# Mutations in a minibinder against a Uma2 family endonuclease

A tryptophan, set in a strand among leucines and isoleucines, is the most distinctive residue of the site examined here on a Uma2 family endonuclease from Microcystis aeruginosa. The binder is a helical protein of 75 residues. All structures and effects on binding are computed predictions, not measurements.

Target sequence: MNQGRYEQQKPDENNRYWIAEINLFLGVWQGSKAEFTTNWLRWWDKSGNLLLWGSELVEQERQRAEQERQRAEQERQRAEQERQRTEQERQRAEQAELELEQEQIARQRLVQKLKELGVNPENL

Starting binder sequence: MSKEERKEIAKEKLKKIISGEADEYVLLKLAEVFVLYFPSLPAEFLKELQEKTQDEGFTAKEAKEKAKEILEEIS

The two are predicted to dock like this:
Amino acid sequence: MNQGRYEQQKPDENNRYWIAEINLFLGVWQGSKAEFTTNWLRWWDKSGNLLLWGSELVEQERQRAEQERQRAEQERQRAEQERQRTEQERQRAEQAELELEQEQIARQRLVQKLKELGVNPENL
Amino acid sequence: MSKEERKEIAKEKLKKIISGEADEYVLLKLAEVFVLYFPSLPAEFLKELQEKTQDEGFTAKEAKEKAKEILEEIS
């Protein structure tokens, strides 16, 4: 009967006990620590997130660092590819300018030679 | 219920945990004791206890050993 001054606190829908004095849930978690798989007594924050052990935090940071390393390597490879493409475009533009100049020179020489021979290049 | 009444109920539950089997129900019983126990102690001590228990968690076997420690603390 729950009519007295004392009511035993019941666990929530996740079988956890809210401890208002420290703003945490206390409950049972099934899982592994150092290859020992069993039920453990653990803590959750008020948002329902499991408070991680130090070993879990270290592993989480290791995984995050590895993902950042891989992302940085991909960005470096992309930047190198962009640099190479830009250099190739610059070289092609330079070569096209040289070819245009050479064609203009060759055309001028042809026109001059036709004039020396008495041919009007406009009548061709 | 007063802090003293909660403390006495917590002691009784701790003694039952210590004498019983180390099964998953021990973990739930210990969680129930923590609810009763926390309102009965100074806030600084409660925070220290939570911090000490946070980084390791407990198995059912370890819960019995922790129950002994808590019973000594509040006796």

Each mutant is made from, and compared with, the parent sequence, meaning the best design up to that point. Residues belong to the binder unless marked as the target's.

## 1. D55P and F58M

D55P puts proline into helix 3, and F58M replaces an aromatic ring in the following loop. The starting binder has no reliable placement on the target, so neither original residue has known partners. The predicted effect on binding is a reduction. The mutant is also unplaced; proline may disturb the helix, but no contacts support an explanation.

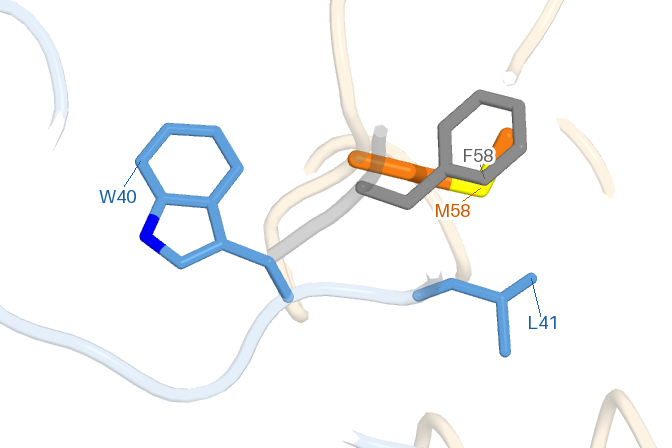
F58M near target W40 and L41, with the old side chain gray, the new one orange and target residues blue. Only one of the repeated predictions is pictured each time, with dashes for its possible hydrogen bonds; the text goes by what most predictions agree on, which may be fewer bonds.

## 2. Q50M and Q54K

Two helix 3 glutamines, neither with assignable contacts, become a hydrophobic methionine and a positively charged lysine. This mutant is predicted to bind worse. Its position remains uncertain, leaving the cause open.

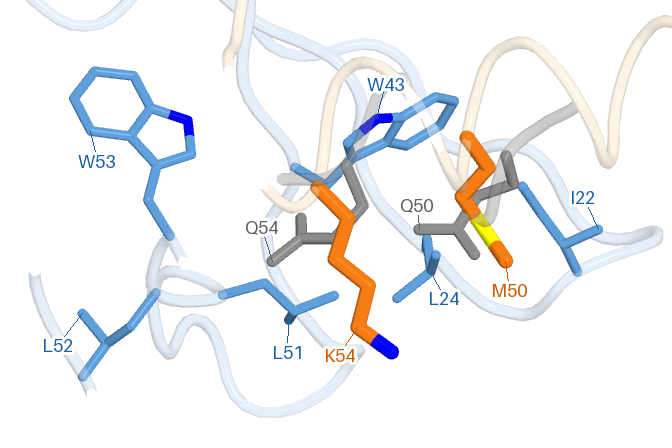
Q50M and Q54K with target I22, L24, W43 and L51 to W53.

## 3. E24I and E56K

E24I removes a negative charge from helix 2, and E56K reverses one in helix 3. Neither glutamate has an established partner. Predicted binding stays about the same, and the added positive charge brings no settled binding mode.

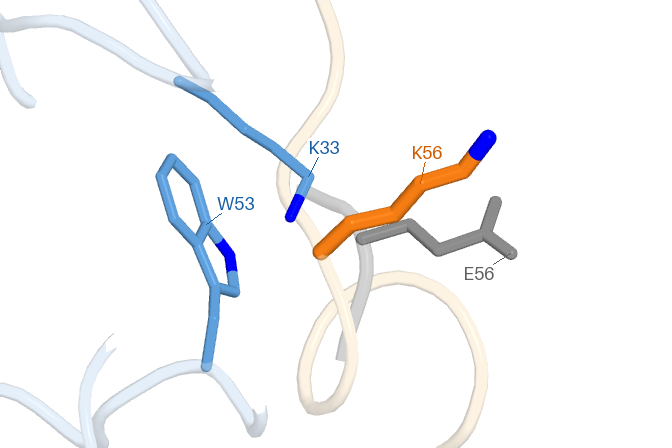
E56K near target K33 and W53.

## 4. D55F and T59F

Phenylalanines replace D55 in helix 3 and T59 in the next loop, both without defined contacts. With these rings introduced, the prediction is impaired binding. Extra hydrophobic surface here does not suffice to locate the binder.

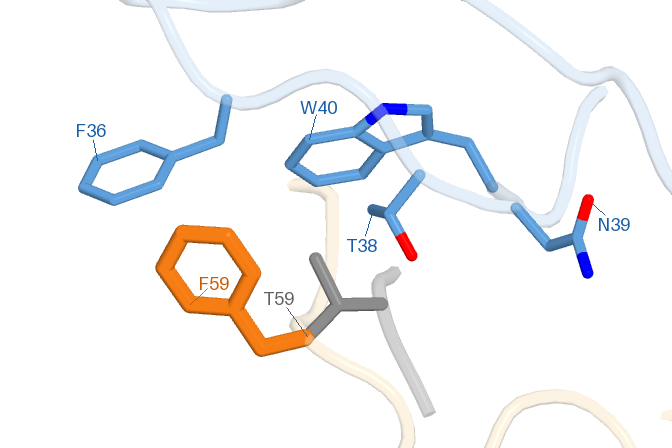
T59F beside target F36, T38, N39 and W40.

## 5. E32R and Q54I

E32R reverses a charge in helix 2, while Q54I exchanges an amide for a branched hydrocarbon in helix 3. The original partners are unknown. Against the parent sequence, the computed effect is weaker binding, again with no dependable interface to explain it.

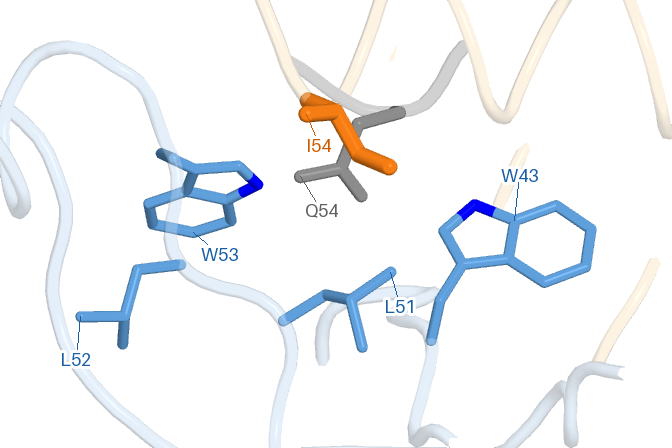
Q54I near target W43, L51, L52 and W53.

## 6. L27K, L28A and F38L

These mutations reduce the hydrophobic surface of helix 2, whose contacts are undefined. The mutant is predicted to bind much as before. Since neither design docks convincingly, this says little about what the positions tolerate.

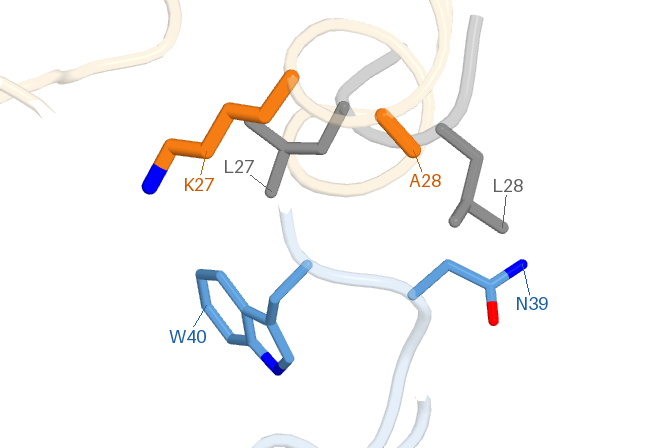
L27K and L28A near target N39 and W40, with the earlier binder superposed on the mutant's pose.

## 7. V35A and L49F

V35A shortens a helix 2 side chain, and L49F puts an aromatic ring on helix 3. Neither old residue has an identifiable partner. Predicted binding rises greatly, and this mutant becomes the parent sequence.

The binder now has a defined position, with A35 against target Y17 and F49 against target L41 and W43. Phenylalanine plausibly suits that leucine and tryptophan by offering a broad nonpolar face, while alanine may let helix 2 lie close. Their separate contributions are unresolved.

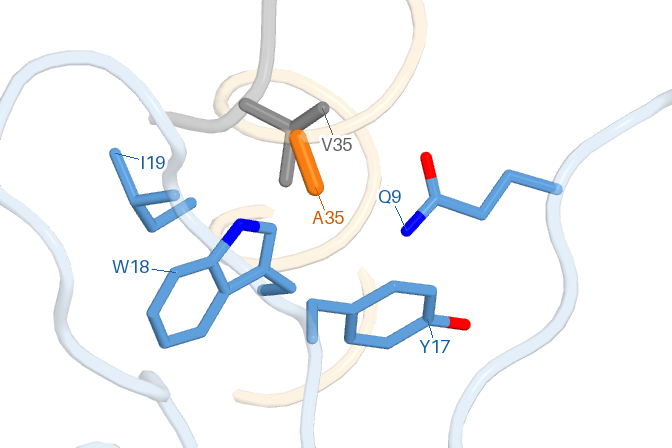
V35A with target Q9, Y17, W18 and I19.

## 8. L27N and Y37F

Both mutations lie in helix 2, where L27 packs against target V28, N39, W40 and L41, and Y37 hydrogen-bonds to target Q8. When both are introduced, the prediction is severe impairment, and the binder's placement becomes unreliable. Asparagine is a poor match for a largely hydrophobic patch, and phenylalanine lacks tyrosine's hydroxyl; either could be responsible.

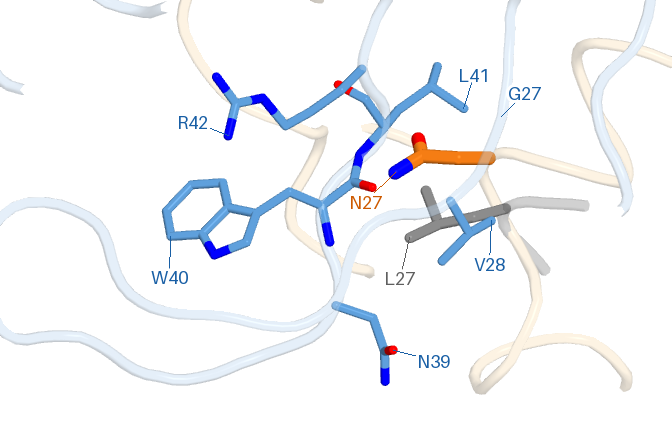
L27N with target V28 and N39 to R42, the mutant superposed on the parent's pose.

## 9. A22S, F38A and A43L

A22 lies in a loop, F38 in helix 2 and A43 in helix 3, and none contacts the target consistently. The predicted effect of the three mutations is an improvement, and all are carried into the parent sequence.

S22 still has no regular partner, A38 grazes target I19 and E21, and L43 packs against target E21, probably along its aliphatic portion. The unchanged F34 gains contacts with target I19 and W43. Removing the ring at 38 may let F34 settle onto these hydrophobic residues, although no mutant isolates that effect.

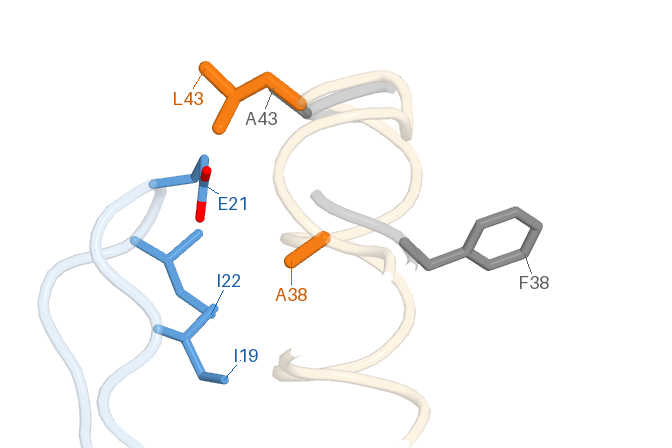
F38A and A43L with target I19, E21 and I22.

## 10. L27K, L36F and Q50M

In helix 2, L27 contacts target V28, N39 and W40, and L36 contacts target Y6. Q50, in helix 3, lies against target I22, L24 and W43. The triple mutant is expected to bind worse.

K27 packs on target N39 and hydrogen-bonds to its backbone, but leaves target V28 and W40. F36 shifts to target Q8, and M50 keeps the glutamine's partners. Although L30 gains target L41, both F49 and F58 lose interactions with it, and T59 leaves target W40. A new polar bond apparently fails to repay the disturbance along this strand.

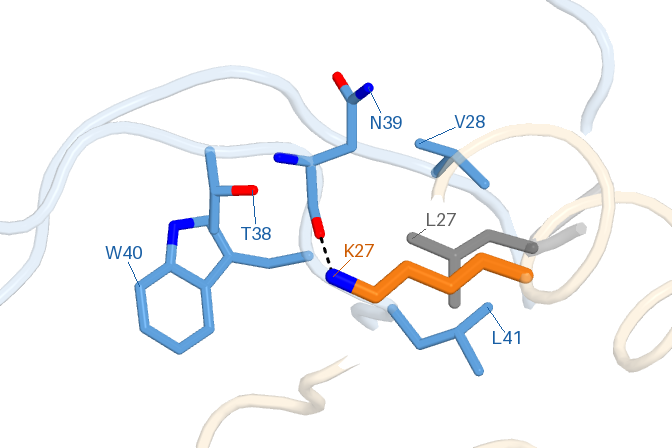
L27K with target V28 and T38 to L41.

## 11. Q50W, T53Y and A60Q

In helix 3, Q50 packs against target I22, L24 and W43, and T53 hydrogen-bonds to that same tryptophan. A60, in helix 4, only brushes target N39. With the three replacements, computed binding falls steeply.

W50 trades target I22 for target L51, Y53 loses the hydrogen bond and merely skims target W53, and Q60 remains marginal. L43 leaves target E21, while L46 gains target I22 and the D55 backbone bonds to target K33. Two large rings probably crowd helix 3 out of its close fit.

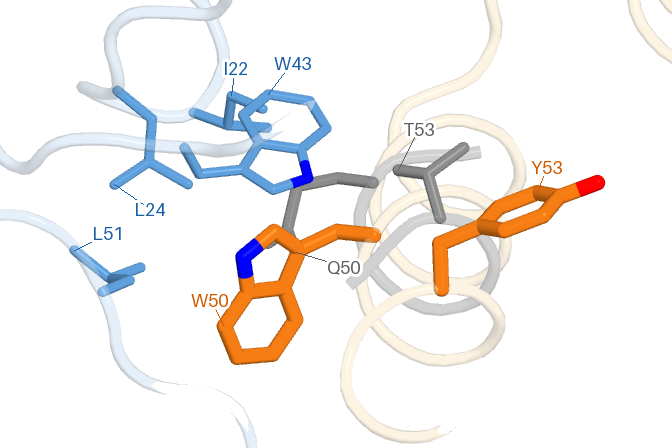
Q50W and T53Y with target I22, L24, W43 and L51.

## 12. M1V, G57D and T59L

All three positions are in loops. M1 rests on target Y6, G57 lightly touches target K33 and W40, and T59 packs against target W40. Once these mutations are made, the modelled result is a large loss of binding, with no reliable placement. Glycine may permit a turn that aspartate disfavors, but the other changes could also contribute.

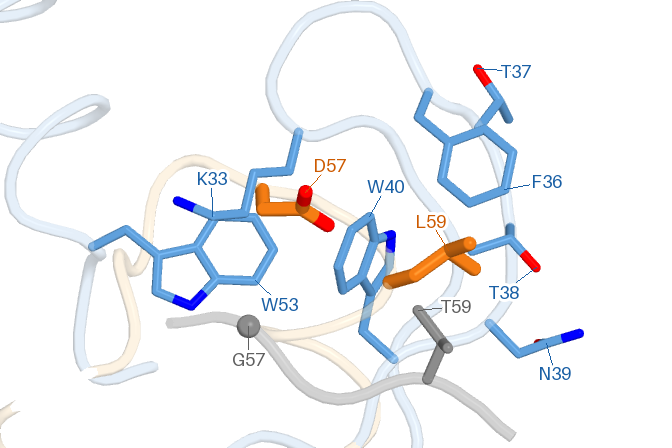
T59L and G57D near target K33, F36 to W40 and W53, the mutant superposed on the parent's pose.

## 13. E5D and A60R

E5, in helix 1, has no persistent target contact, and A60 sits at the fringe of target N39. The predicted effect is a reduction in binding. Neither new residue engages the target steadily, and F49 loses target L41. The contacts do not explain how these peripheral changes reach F49.

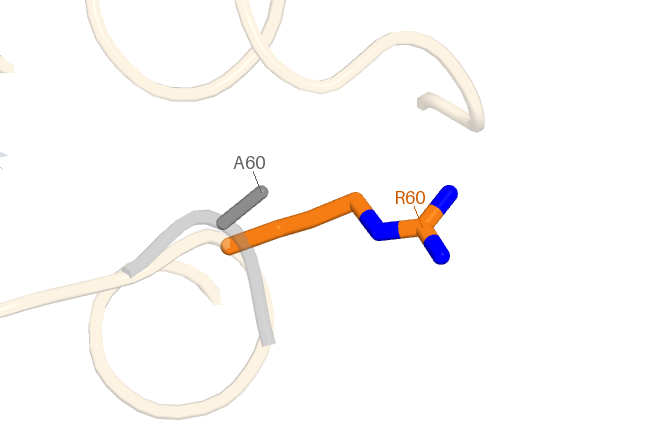
A60R, with no target residue close enough to be drawn.

## 14. E5I, L28M and A35L

E5 lies outside the interface, while in helix 2, L28 touches target V28 and A35 touches target Y17. This mutant is predicted to bind about as well as the parent sequence, which is retained.

I5 stays uninvolved. M28 extends to target P11, N15 and Y17, and L35 adds target Q9 and I19 along with a backbone hydrogen bond to target R5. E32 and L36 gain target Q9 and R5, respectively, but L43 loses target E21. This edge seems to accommodate longer side chains without net benefit.

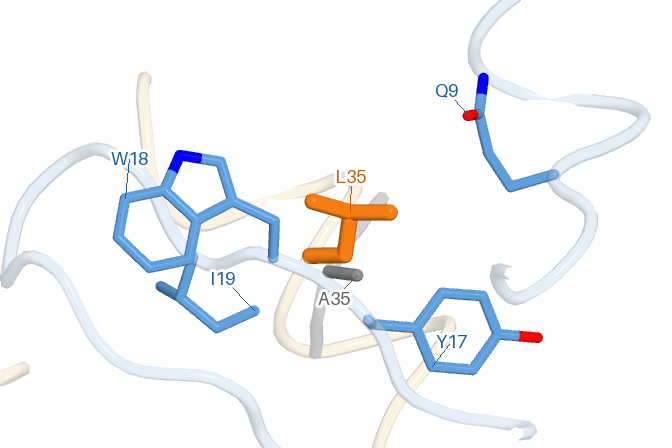
A35L with target Q9, Y17, W18 and I19.

## 15. A31L, Q50I and Q54Y

A31, in helix 2, fits against target Y17 and L26. In helix 3, Q50 contacts target I22, L24 and W43, while Q54 hydrogen-bonds to the backbone of target L51 and L52 and, through its own backbone, to target W53. After all three substitutions, predicted binding drops sharply and the docking becomes uncertain. Leucine may overfill the space at 31, and tyrosine cannot reproduce an amide's bonding pattern; the share of each mutation is unknown.

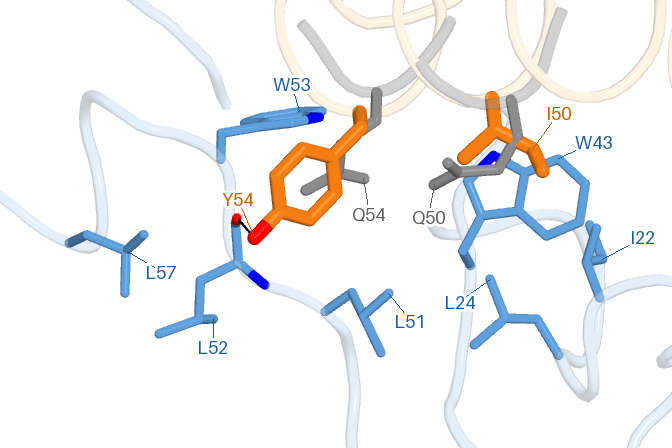
Q54Y and Q50I with target I22, L24, W43, L51 to W53 and L57.

## 16. E24S and Q50L

E24, in helix 2, has only glancing contact with target V28 and N39, while Q50 lies on target I22, L24 and W43. If both are replaced, the prediction is essentially no change, so the parent sequence stands.

S24 is just as peripheral. L50 keeps target L24 and W43, and L46 takes over target I22. L43 loses target E21, and Q54 its backbone bond to target W53. Position 50 thus appears not to need an amide.

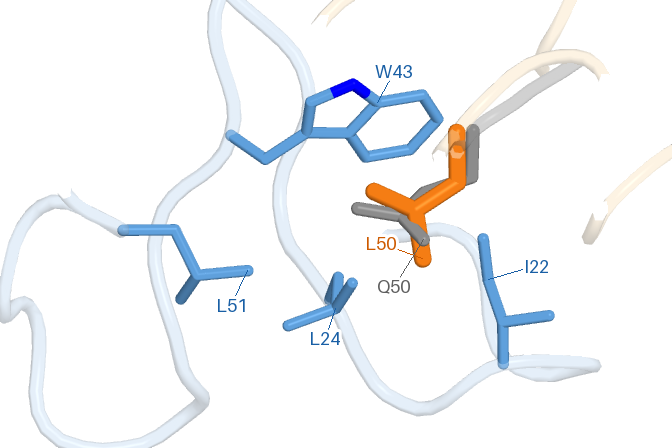
Q50L with target I22, L24, W43 and L51.

## 17. P39Y, Q50W and G57M

P39, in helix 2, packs on target E21; Q50 contacts target I22, L24 and W43; and loop residue G57 skirts target K33 and W40. The computed effect of enlarging all three is a large reduction in binding.

Y39 keeps target E21 and adds a backbone hydrogen bond, and M57 packs on target F36 and W40, but W50 retains only target W43. Despite gains at A35, F49 and T53, F34 loses target I19 and W43, and L43 loses target E21. The added bulk probably lifts helix 2 from the hydrophobic center.

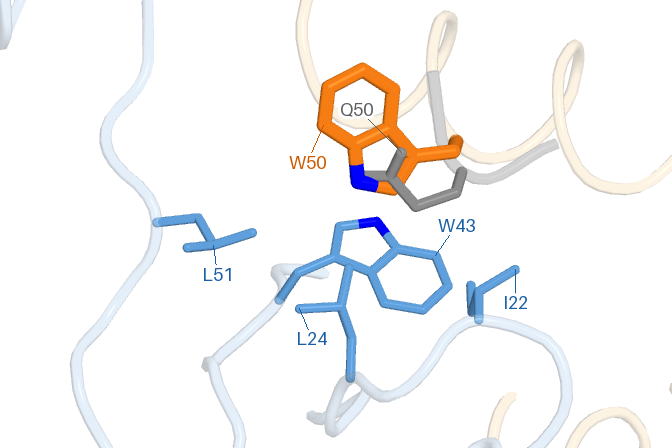
Q50W with target I22, L24, W43 and L51.

## 18. A35V, P39A and F58L

In helix 2, A35 touches target Y17 and P39 touches target E21. Loop residue F58 packs against target L41 and shares a main-chain hydrogen bond with it. The mutant is predicted to bind worse.

V35 adds target Q9 and I19 and a backbone bond to target R5. A39 replaces packing on target E21 with a backbone bond, and L58 preserves both interactions with target L41. The D55 and E56 backbones gain bonds to target K33, but Q54 loses its bond to target L51. Because leucine at 35 is tolerated in mutant 14, size at that position is an unlikely sole cause.

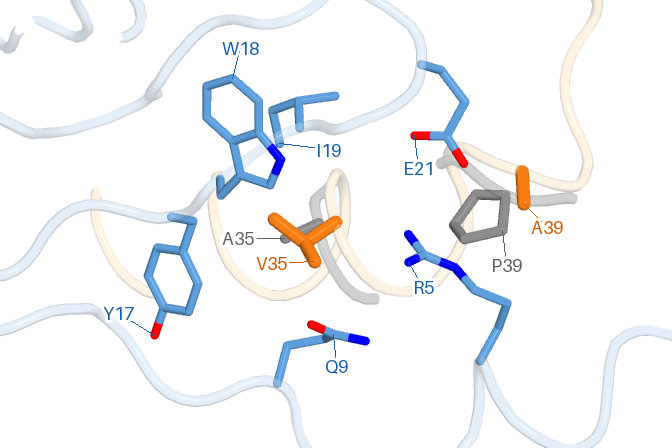
A35V and P39A with target R5, Q9, Y17 to I19 and E21.

## What the predictions favor

The best design is mutant 9, which carries A22S, V35A, F38A, A43L and L49F. It has a confidently modelled interface and is predicted to bind far better than the starting sequence.

Final binder sequence: MSKEERKEIAKEKLKKIISGESDEYVLLKLAEVFALYAPSLPLEFLKEFQEKTQDEGFTAKEAKEKAKEILEEIS

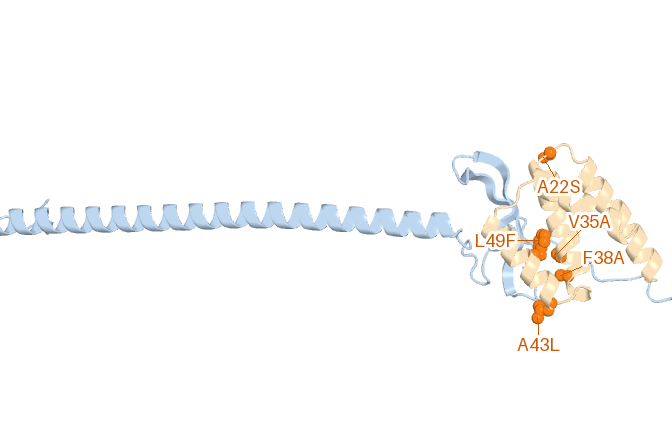
The final complex, with the target pale blue, the binder pale orange and side chains that differ from the start as orange spheres.

The predictions favor hydrophobic cover for the target's strands: F34 and F49 against target W43 and its neighbors, and L27 against target V28 and W40. A small A31 fits target Y17 and L26, while position 35 accepts alanine or leucine. Alanine at 38 and leucine at 43 are favored as a pair, and position 50 suits a medium side chain such as glutamine or leucine.

Polar groups complete the modelled interface, with T53 bonding to target W43, Q54 to the backbone of target L51 and L52, and the F58 main chain to target L41. Although the mutations are only tested in combination, the predictions argue against polar residues at 27, large rings at 50, 53 or 54, and replacing G57. They also discourage adding peripheral contacts at the expense of packing around target L41 and W43.